Designing a minibinder for S-adenosylmethionine tRNA ribosyltransferase

The target is S-adenosylmethionine tRNA ribosyltransferase from Burkholderiales, possibly a single domain of it.

Target sequence: MTATDSEIEHCIVELLTRRAAASSICPSDAARALGGDGDAWRDLMPAVRKTAARMARQGYIVITQGEATLDPDDIDHGPIRLRRGARFADIPLRRAKTRAPG

Starting binder: NKKFDAYLPKLAKLVDRLEASAAAVKEAYKGGNPKLKKLLKKLGKLAKKRDMAIWLLEQDKIDESVGFANEVRKDLKEVEKDFEEVIAAQ

Folding the sequences together gives this model.
């Protein structure tokens, strides 16, 4: 089971957008949404954490443990939550939109 | 794994139930009742245990995950009962 960094990012954005602004998700919420039924989502967990760390470095999300905000480079020491970050609204849309002149 | 298949839906329902209880108590607390403040603190501790149960599931430590989830379920029932009593007294 594989998923690209972009697919994982879109999944995280979608999950957080469907919830209230102050809410959170865990990495396995994203892995299960991408991986479907069964146990296949576990194979996605390293990639999901890697994408979450990248998004946190960009300010798109905040990674927390309890009340603490974690360093994006040090997130593998227990349970984490992913929350909207200060730049959440700045996450690039897909480039499906044409750039035709007006 | 049959244990995993039976557990995952139960954990998902527990997560939803805890979130619903937290939202209800938080809304009721807007009046400043100290008994409700105490319940909010208990719900915060339960949320940390829920996160640990999720983490253990992610680590394929199912038996330990179930242990934490059972503690959360037991204590949440007590919080729900206490909440109903506080509301009934108002």
């Amino acid at each position: 089971m594989t998923a690209t960094d972009s697919e994982i990012e879109h999944c995280i954005v979608e999950l957080l957008t469907r919830r209230a602004a102050a809410s959170s998700i865990c990495p396995s919420d994203a892995a299960r949404a991408l991986g479907g039924d069964g146990d296949a989502w576990r194979d996605l967990m390293p990639a999901v954490r890697k994408t979450a760390a990248r998004m946190a470095r960009q300010g798109y999300i905040v990674i927390t443990q309890g009340e603490a905000t974690l360093d994006p480079d040090d997130i593998d020491h227990g349970p984490i939550r992913l929350r909207r970050g200060a730049r959440f609204a700045d996450i690039p849309l897909r480039r499906a939109k044409t750039r035709a002149p007006g | 794994n049959k244990k995993f298949d039976a557990y995952l839906p139960k954990l998902a329902k527990l997560v939803d139930r805890l979130e619903a209880s937290a939202a209800a108590v938080k809304e009721a607390y807007k009046g400043g009742n100290p008994k409700l403040k105490k319940l909010l603190k208990k719900l915060g501790k339960l949320a940390k245990k829920r996160d640990m149960a999720i983490w253990l599931l992610e680590q394929d430590k199912i038996d330990e995950s179930v242990g934490f989830a059972n503690e959360v379920r037991k204590d949440l029932k007590e919080v729900e009962k206490d909440f109903e009593e506080v509301i009934a007294a108002q």

Every structure and binding outcome here is computed, and nothing has been measured.

With the starting binder as the reference, what comes of tryptophan in place of Phe4, in helix 1, and methionine in place of Asp51, in helix 2?

Result: The variant is a far poorer predicted binder, with no reliable placement on the target. In the reference, Phe4 rests against target Trp41, while Asp51 lies against target Pro79 and forms a salt bridge with Arg81. Methionine cannot supply that charge and tryptophan adds bulk, so either mutation could be responsible.

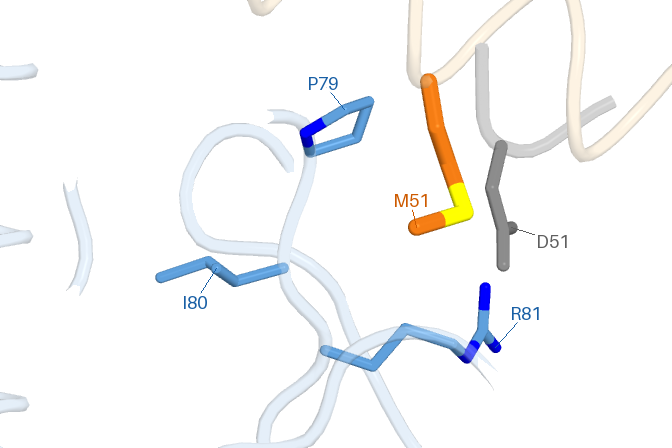
Methionine in place of Asp51 near target Pro79 and Arg81, with the old side chain gray, the new one orange and target residues blue. The close-ups each come from a single predicted structure, whose polar contacts are dashed; some don't hold up in repeat predictions, and the text doesn't count them.

What about aspartate in place of Glu58, in helix 2?

Result: This variant scores far above the reference and replaces it. Both acids hydrogen-bond to target Ser28 and make a backbone hydrogen bond to Arg42, but the shorter one pairs with target Arg32 instead of Arg49. In helix 1, binder Asp16 gains a salt bridge to target Arg19, and binder Glu19 reaches target Ser23 and Ser24. The shorter side chain may let both helices settle more favorably.

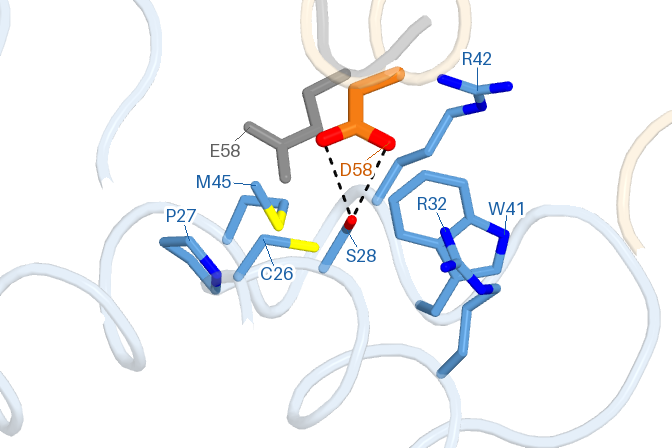
Aspartate in place of Glu58, with target Ser28, Arg32, Trp41 and Arg42.

How does glutamate in place of Asp5, in helix 1, fare?

Result: It scores below the reference. Asp5 has no lasting contact, whereas glutamate reaches target Trp41 and Arg42 but also approaches the negatively charged Asp39. The binder shifts, separating its Leu8 from target Arg32 and its Glu19 from target Arg19. The new contacts apparently do not repay those losses and the repulsion.

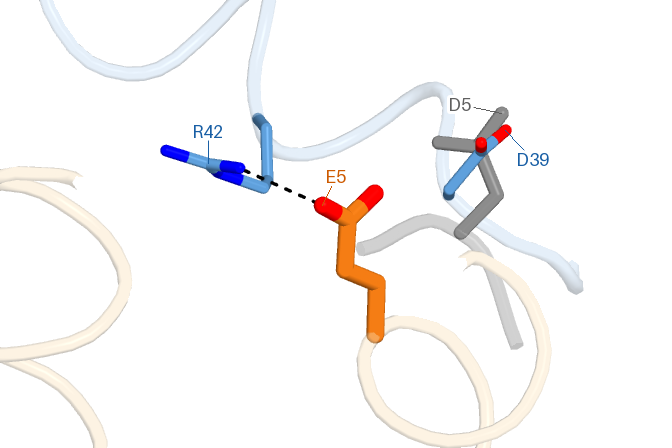
Glutamate in place of Asp5 near target Asp39 and Arg42, with the old binder laid onto the new pose.

What happens with valine in place of Leu8 and lysine in place of Glu19, both in helix 1, plus histidine in place of Leu57 in helix 2?

Result: Predicted binding is far poorer, and no dependable pose emerges. In the reference, Leu8 leans on target Arg32, Glu19 pairs with target Arg19, and Leu57 only grazes target Arg42. A positive lysine facing arginine is a plausible cause, though the mutations are not tested separately.

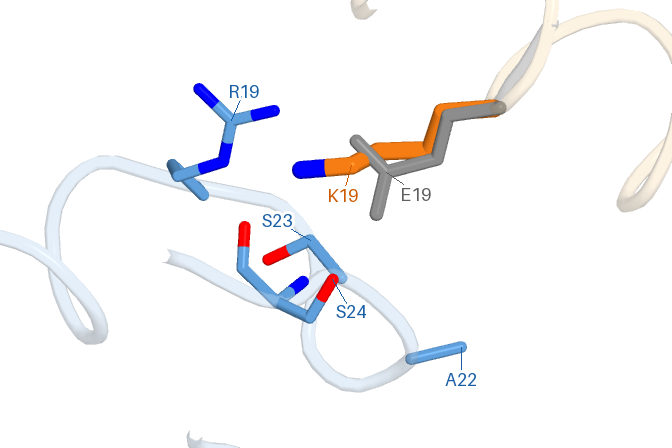
Lysine in place of Glu19 near target Arg19, Ser23 and Ser24, with the variant laid onto the reference pose.

How does the binder respond to leucine in place of Asp60, in the loop after helix 2?

Result: The variant falls far below the reference and cannot be placed with confidence. Asp60 forms a salt bridge with target Arg42, which uncharged leucine cannot do. This reference may depend on that pairing to hold its position.

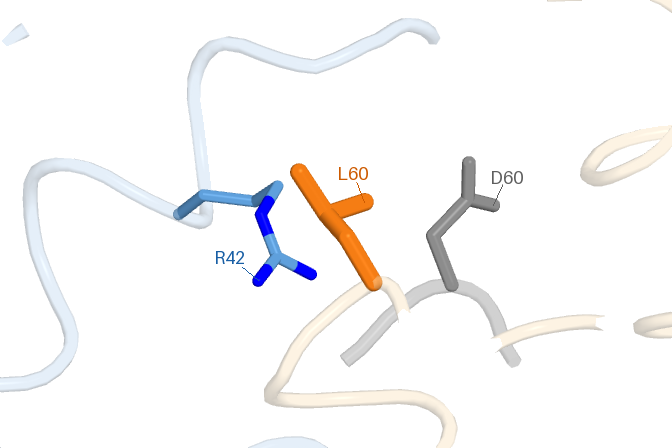
Leucine in place of Asp60 beside target Arg42.

What follows from aspartate in place of Glu19, tryptophan in place of Asp58 and glycine in place of Asp60?

Result: This is a far poorer predicted binder, again without a trustworthy pose. The mutations remove the acids that pair with target Arg32 and Arg42 and shorten the one that reaches target Arg19. Disturbing these salt bridges together could explain the drop, as could the bulk of tryptophan.

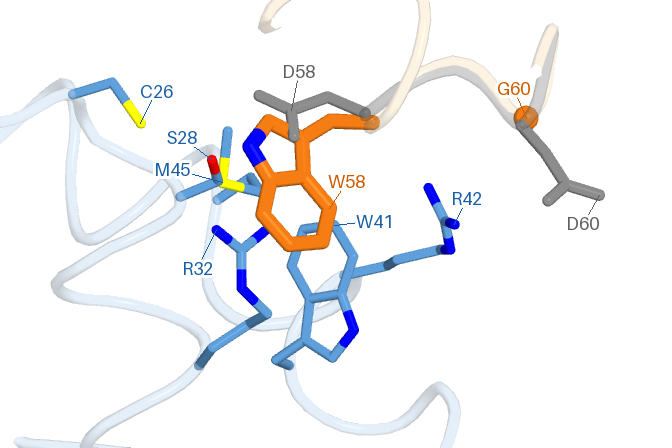
Tryptophan in place of Asp58 and glycine in place of Asp60 near target Ser28, Arg32 and Arg42, with the variant laid onto the reference pose.

How do tryptophan in place of Asp16, in helix 1, and aspartate in place of Arg50, in helix 2, compare with the reference?

Result: The pair scores far below it. Tryptophan lies against target Arg19 but gives up the salt bridge. Removing Arg50 ends its unfavorable approach to target Arg81 and Arg83, yet the new aspartate finds no partner. Binder Glu19 and Asp51 also lose their salt bridges, which probably outweighs any relief from repulsion.

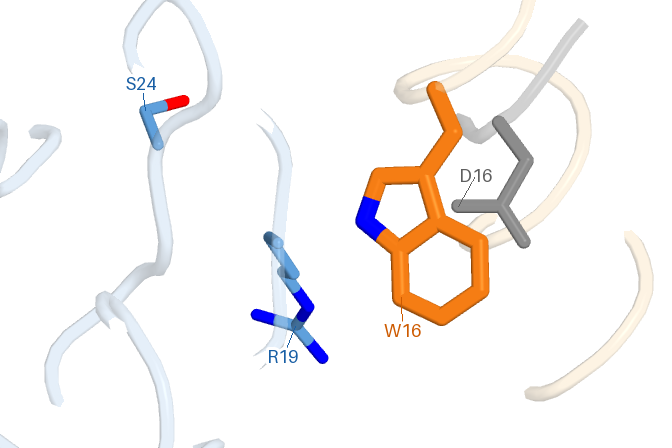
Tryptophan in place of Asp16, with target Arg19 and Ser24.

What is the effect of leucine in place of Pro9 and aspartate in place of binder Ala20, both in helix 1?

Result: The variant is a better predicted binder and becomes the reference. Neither old residue holds a steady contact, but Leu9 now rests on target Arg32 and Asp20 pairs with target Arg19. The pose moves: binder Leu8 leaves Arg32, while binder Asp5 forms a salt bridge with it and a hydrogen bond to target Trp41. Removing proline may also steady the helix, though neither mutation can be credited alone.

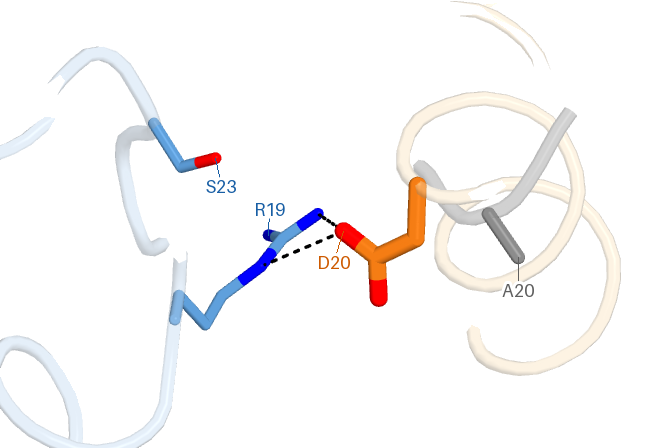
Aspartate in place of binder Ala20 near target Arg19 and Ser23, with the old binder laid onto the new pose.

What does arginine in place of Gly44, in helix 2, do?

Result: It scores about level with the reference, which is kept. Glycine makes no lasting contact, and arginine merely brushes target Glu67. Opposite charges seem to add little when they hardly meet.

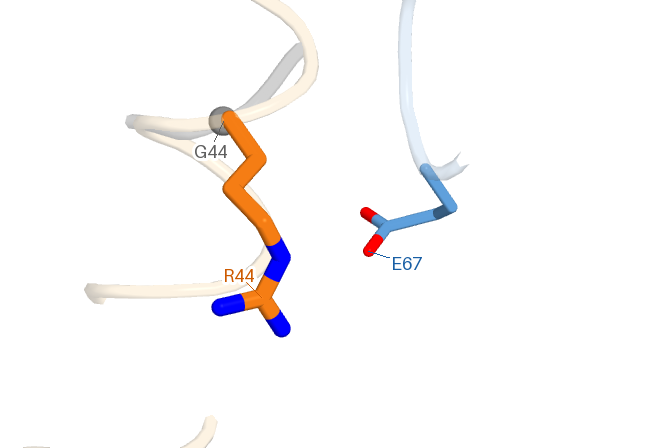
Arginine in place of Gly44 near target Glu67.

What about glycine in place of Arg50 together with leucine in place of Ile54, both in helix 2?

Result: The variant ranks far below the reference as a predicted binder, and its pose is uncertain. Arg50 sits near the like-charged target Arg81, while Ile54 nestles against target Cys26 and Trp41. Glycine may loosen the helix, or leucine's different branching may spoil the fit.

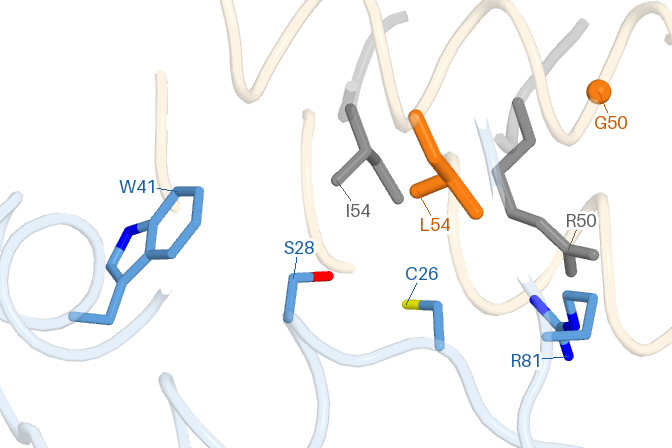
Leucine in place of Ile54 and glycine in place of Arg50, with target Cys26, Trp41 and Arg81.

How does a variant fare with tyrosine in place of Glu19, asparagine in place of Asp20 and glutamine in place of Asp58?

Result: It scores far below the reference. Positions 19 and 20 both lose their salt bridges to target Arg19. Asp58, which in this pose touches target Trp41 and Met45 and pairs with Arg49, gives way to a glutamine that keeps Met45 and hydrogen-bonds to the Arg42 backbone. Binder Asp5 also loses target Arg32. Neutral polar groups appear to be weak substitutes for these acids taken together.

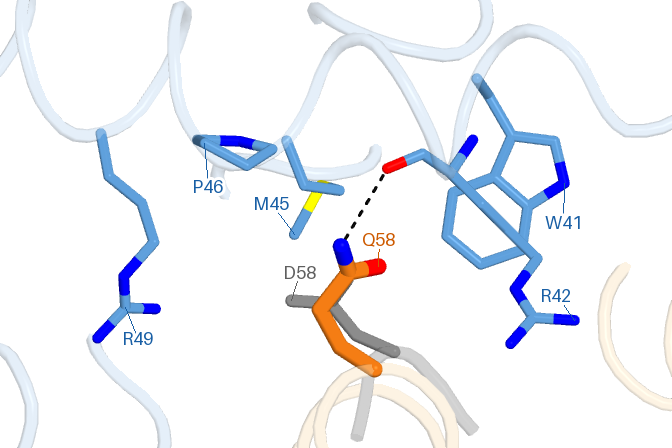
Glutamine in place of Asp58, with target Trp41, Arg42, Met45 and Arg49.

What comes of lysine in place of Asp20 and asparagine in place of Asp51?

Result: A far poorer predicted binder emerges. Lysine loses the pairing with target Arg19, and binder Glu19 loses it too. Asparagine stays against target Pro79 but lets go of Arg81. Since asparagine is close to aspartate in shape, that lost contact probably reflects the missing charge.

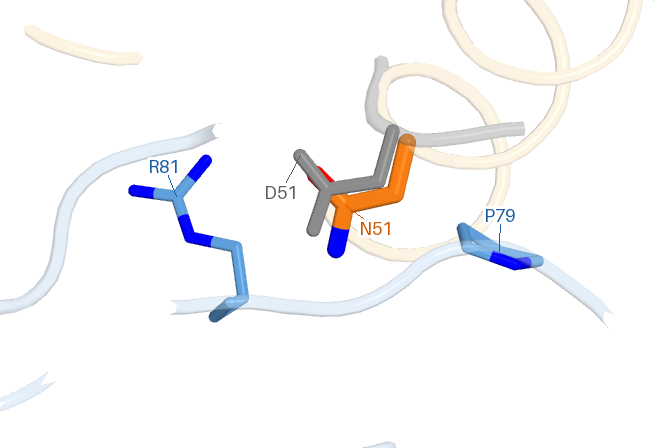
Asparagine in place of Asp51, with target Pro79 and Arg81.

What happens with isoleucine in place of Asp5?

Result: The variant scores far below the reference. Aspartate's salt bridge to target Arg32 and hydrogen bond to Trp41 give way to glancing contacts with target Asp39, Trp41 and Arg42. Binder Leu9 gains contact with Trp41, but nonpolar packing apparently cannot replace what the short acid provides.

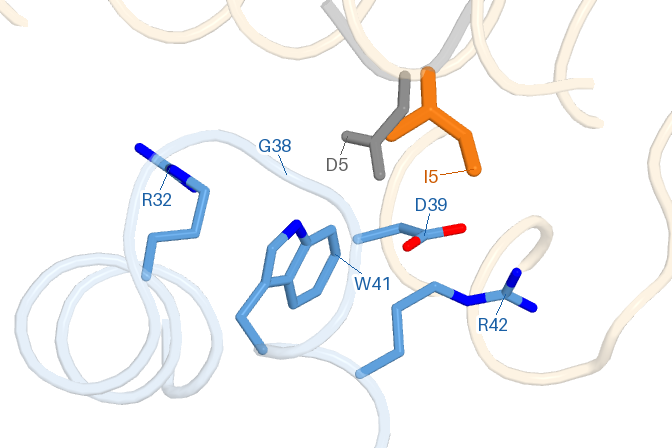
Isoleucine in place of Asp5, with target Arg32, Asp39, Trp41 and Arg42.

How does tyrosine in place of Ile54 compare?

Result: It makes a far poorer predicted binder. Tyrosine keeps the contact with target Cys26 but loses Trp41. In helix 1, binder Asp5 and Leu9 both come away from target Arg32, suggesting that the larger ring disturbs the fit well beyond its own position.

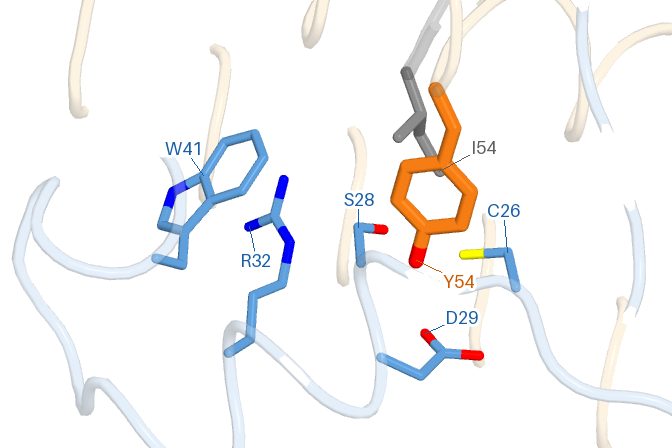
Tyrosine in place of Ile54, with target Cys26, Arg32 and Trp41.

What follows from serine in place of Asn1 at the N-terminus, lysine in place of Leu14 in helix 1, and leucine in place of Asp60?

Result: This variant scores above the reference and takes over that role. Positions 1 and 14 have no steady target contact before or after, and Leu60 trades the salt bridge with target Arg42 for packing against it. Binder Asp16 gains a salt bridge to target Arg81, and binder Asp20 hydrogen-bonds to the backbone of target Ala20, although binder Asp5 loses its bond to target Trp41.

The same leucine scores far lower when tried alone on an earlier reference. The intervening Leu9 and Asp20, or the accompanying mutations, may make the Arg42 salt bridge dispensable, but the contacts do not settle which.

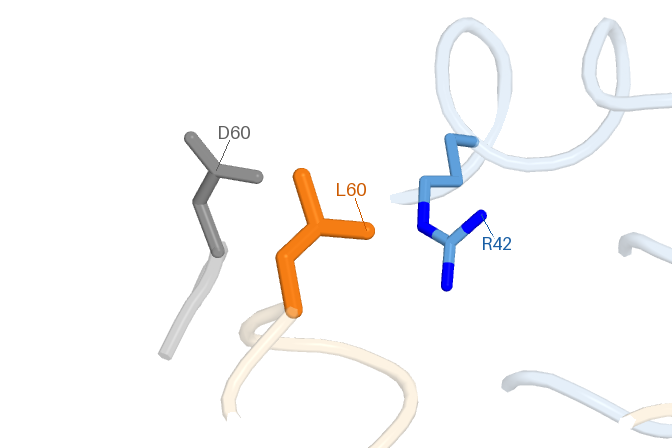
Leucine in place of Asp60 beside target Arg42.

What is the effect of threonine in place of Asp20, phenylalanine in place of Ile54 and valine in place of Leu60?

Result: Predicted binding is far poorer. Threonine gives up the salt bridge to target Arg19 and the hydrogen bonds to target Ala20 and Ser23. Phenylalanine only skims target Cys26, valine scarcely reaches target Arg42, and binder Asp16 loses Arg19. All the mutated sites loosen, so the blame cannot be assigned to one.

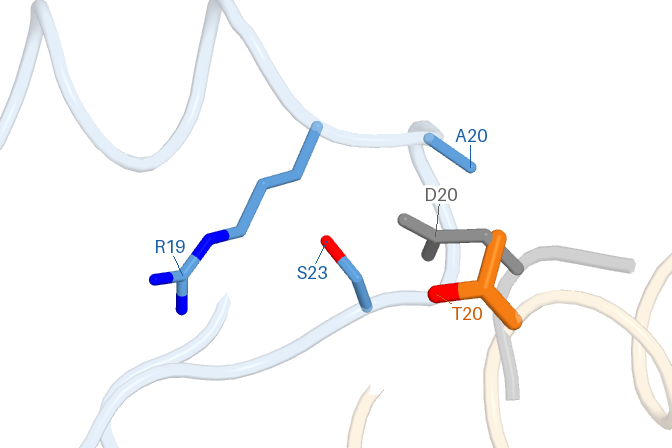
Threonine in place of Asp20, with target Arg19, Ala20 and Ser23.

What does tryptophan in place of Asp16 do on its own?

Result: The variant scores far below the reference, with no credible pose. Despite lying near target Asp29, Asp16 bridges target Arg19 and Arg81. A bulky neutral ring cannot pair with either and may crowd the site.

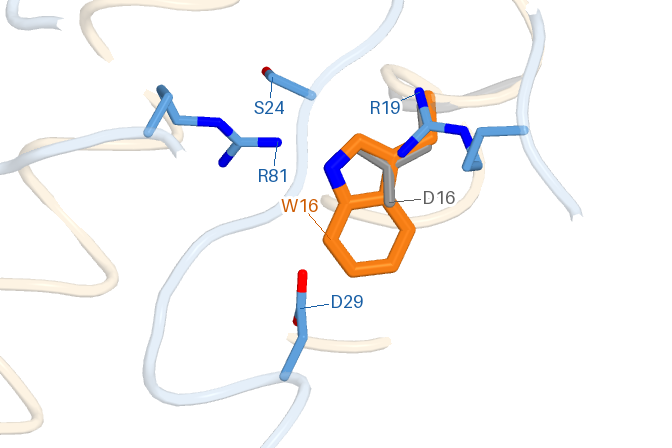
Tryptophan in place of Asp16 near target Arg19, Asp29 and Arg81, with the variant laid onto the reference pose.

The best design carries Ser1, Leu9, Lys14, Asp20, Asp58 and Leu60. It is a far better predicted binder than the start, and its interface is modelled with confidence.

Final binder: SKKFDAYLLKLAKKVDRLEDSAAAVKEAYKGGNPKLKKLLKKLGKLAKKRDMAIWLLDQLKIDESVGFANEVRKDLKEVEKDFEEVIAAQ

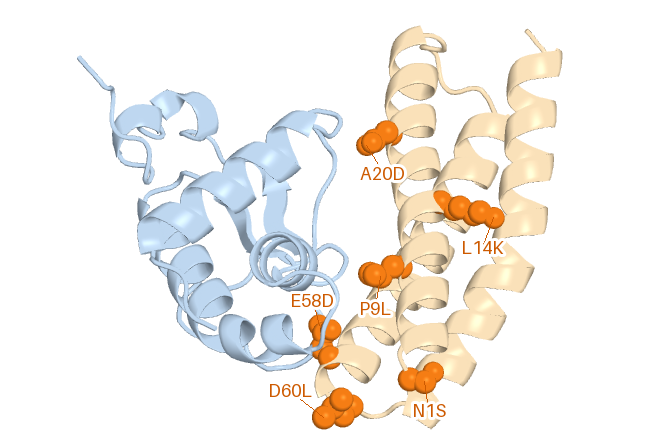
The final complex, with the target pale blue, the binder pale orange and side chains that differ from the start as orange spheres.

The predictions favor acids facing this target's arginines. Binder Asp16, Glu19 and Asp20 gather around target Arg19, Asp16 and Asp51 pair with target Arg81, and Asp5 pairs with target Arg32. Length matters as well as charge: aspartate outscores glutamate at binder positions 5 and 58, even though Asp58 ends up simply resting against target Trp41.

Between these charges, the models favor close nonpolar packing: binder Leu9 on target Arg32, Ile54 on target Cys26, and Met52 and Trp55 on the target loop around Pro79, though these last two are never varied. Leucine at binder position 60 can lie against target Arg42, but is favored only in the later setting.

The changes to avoid, by these predictions, are neutral or positive replacements for the acids facing Arg19, Arg32 and Arg81, and large rings at binder positions 16 and 54. Support is firmest at positions 5, 16, 54 and 58, where single mutations isolate the effect.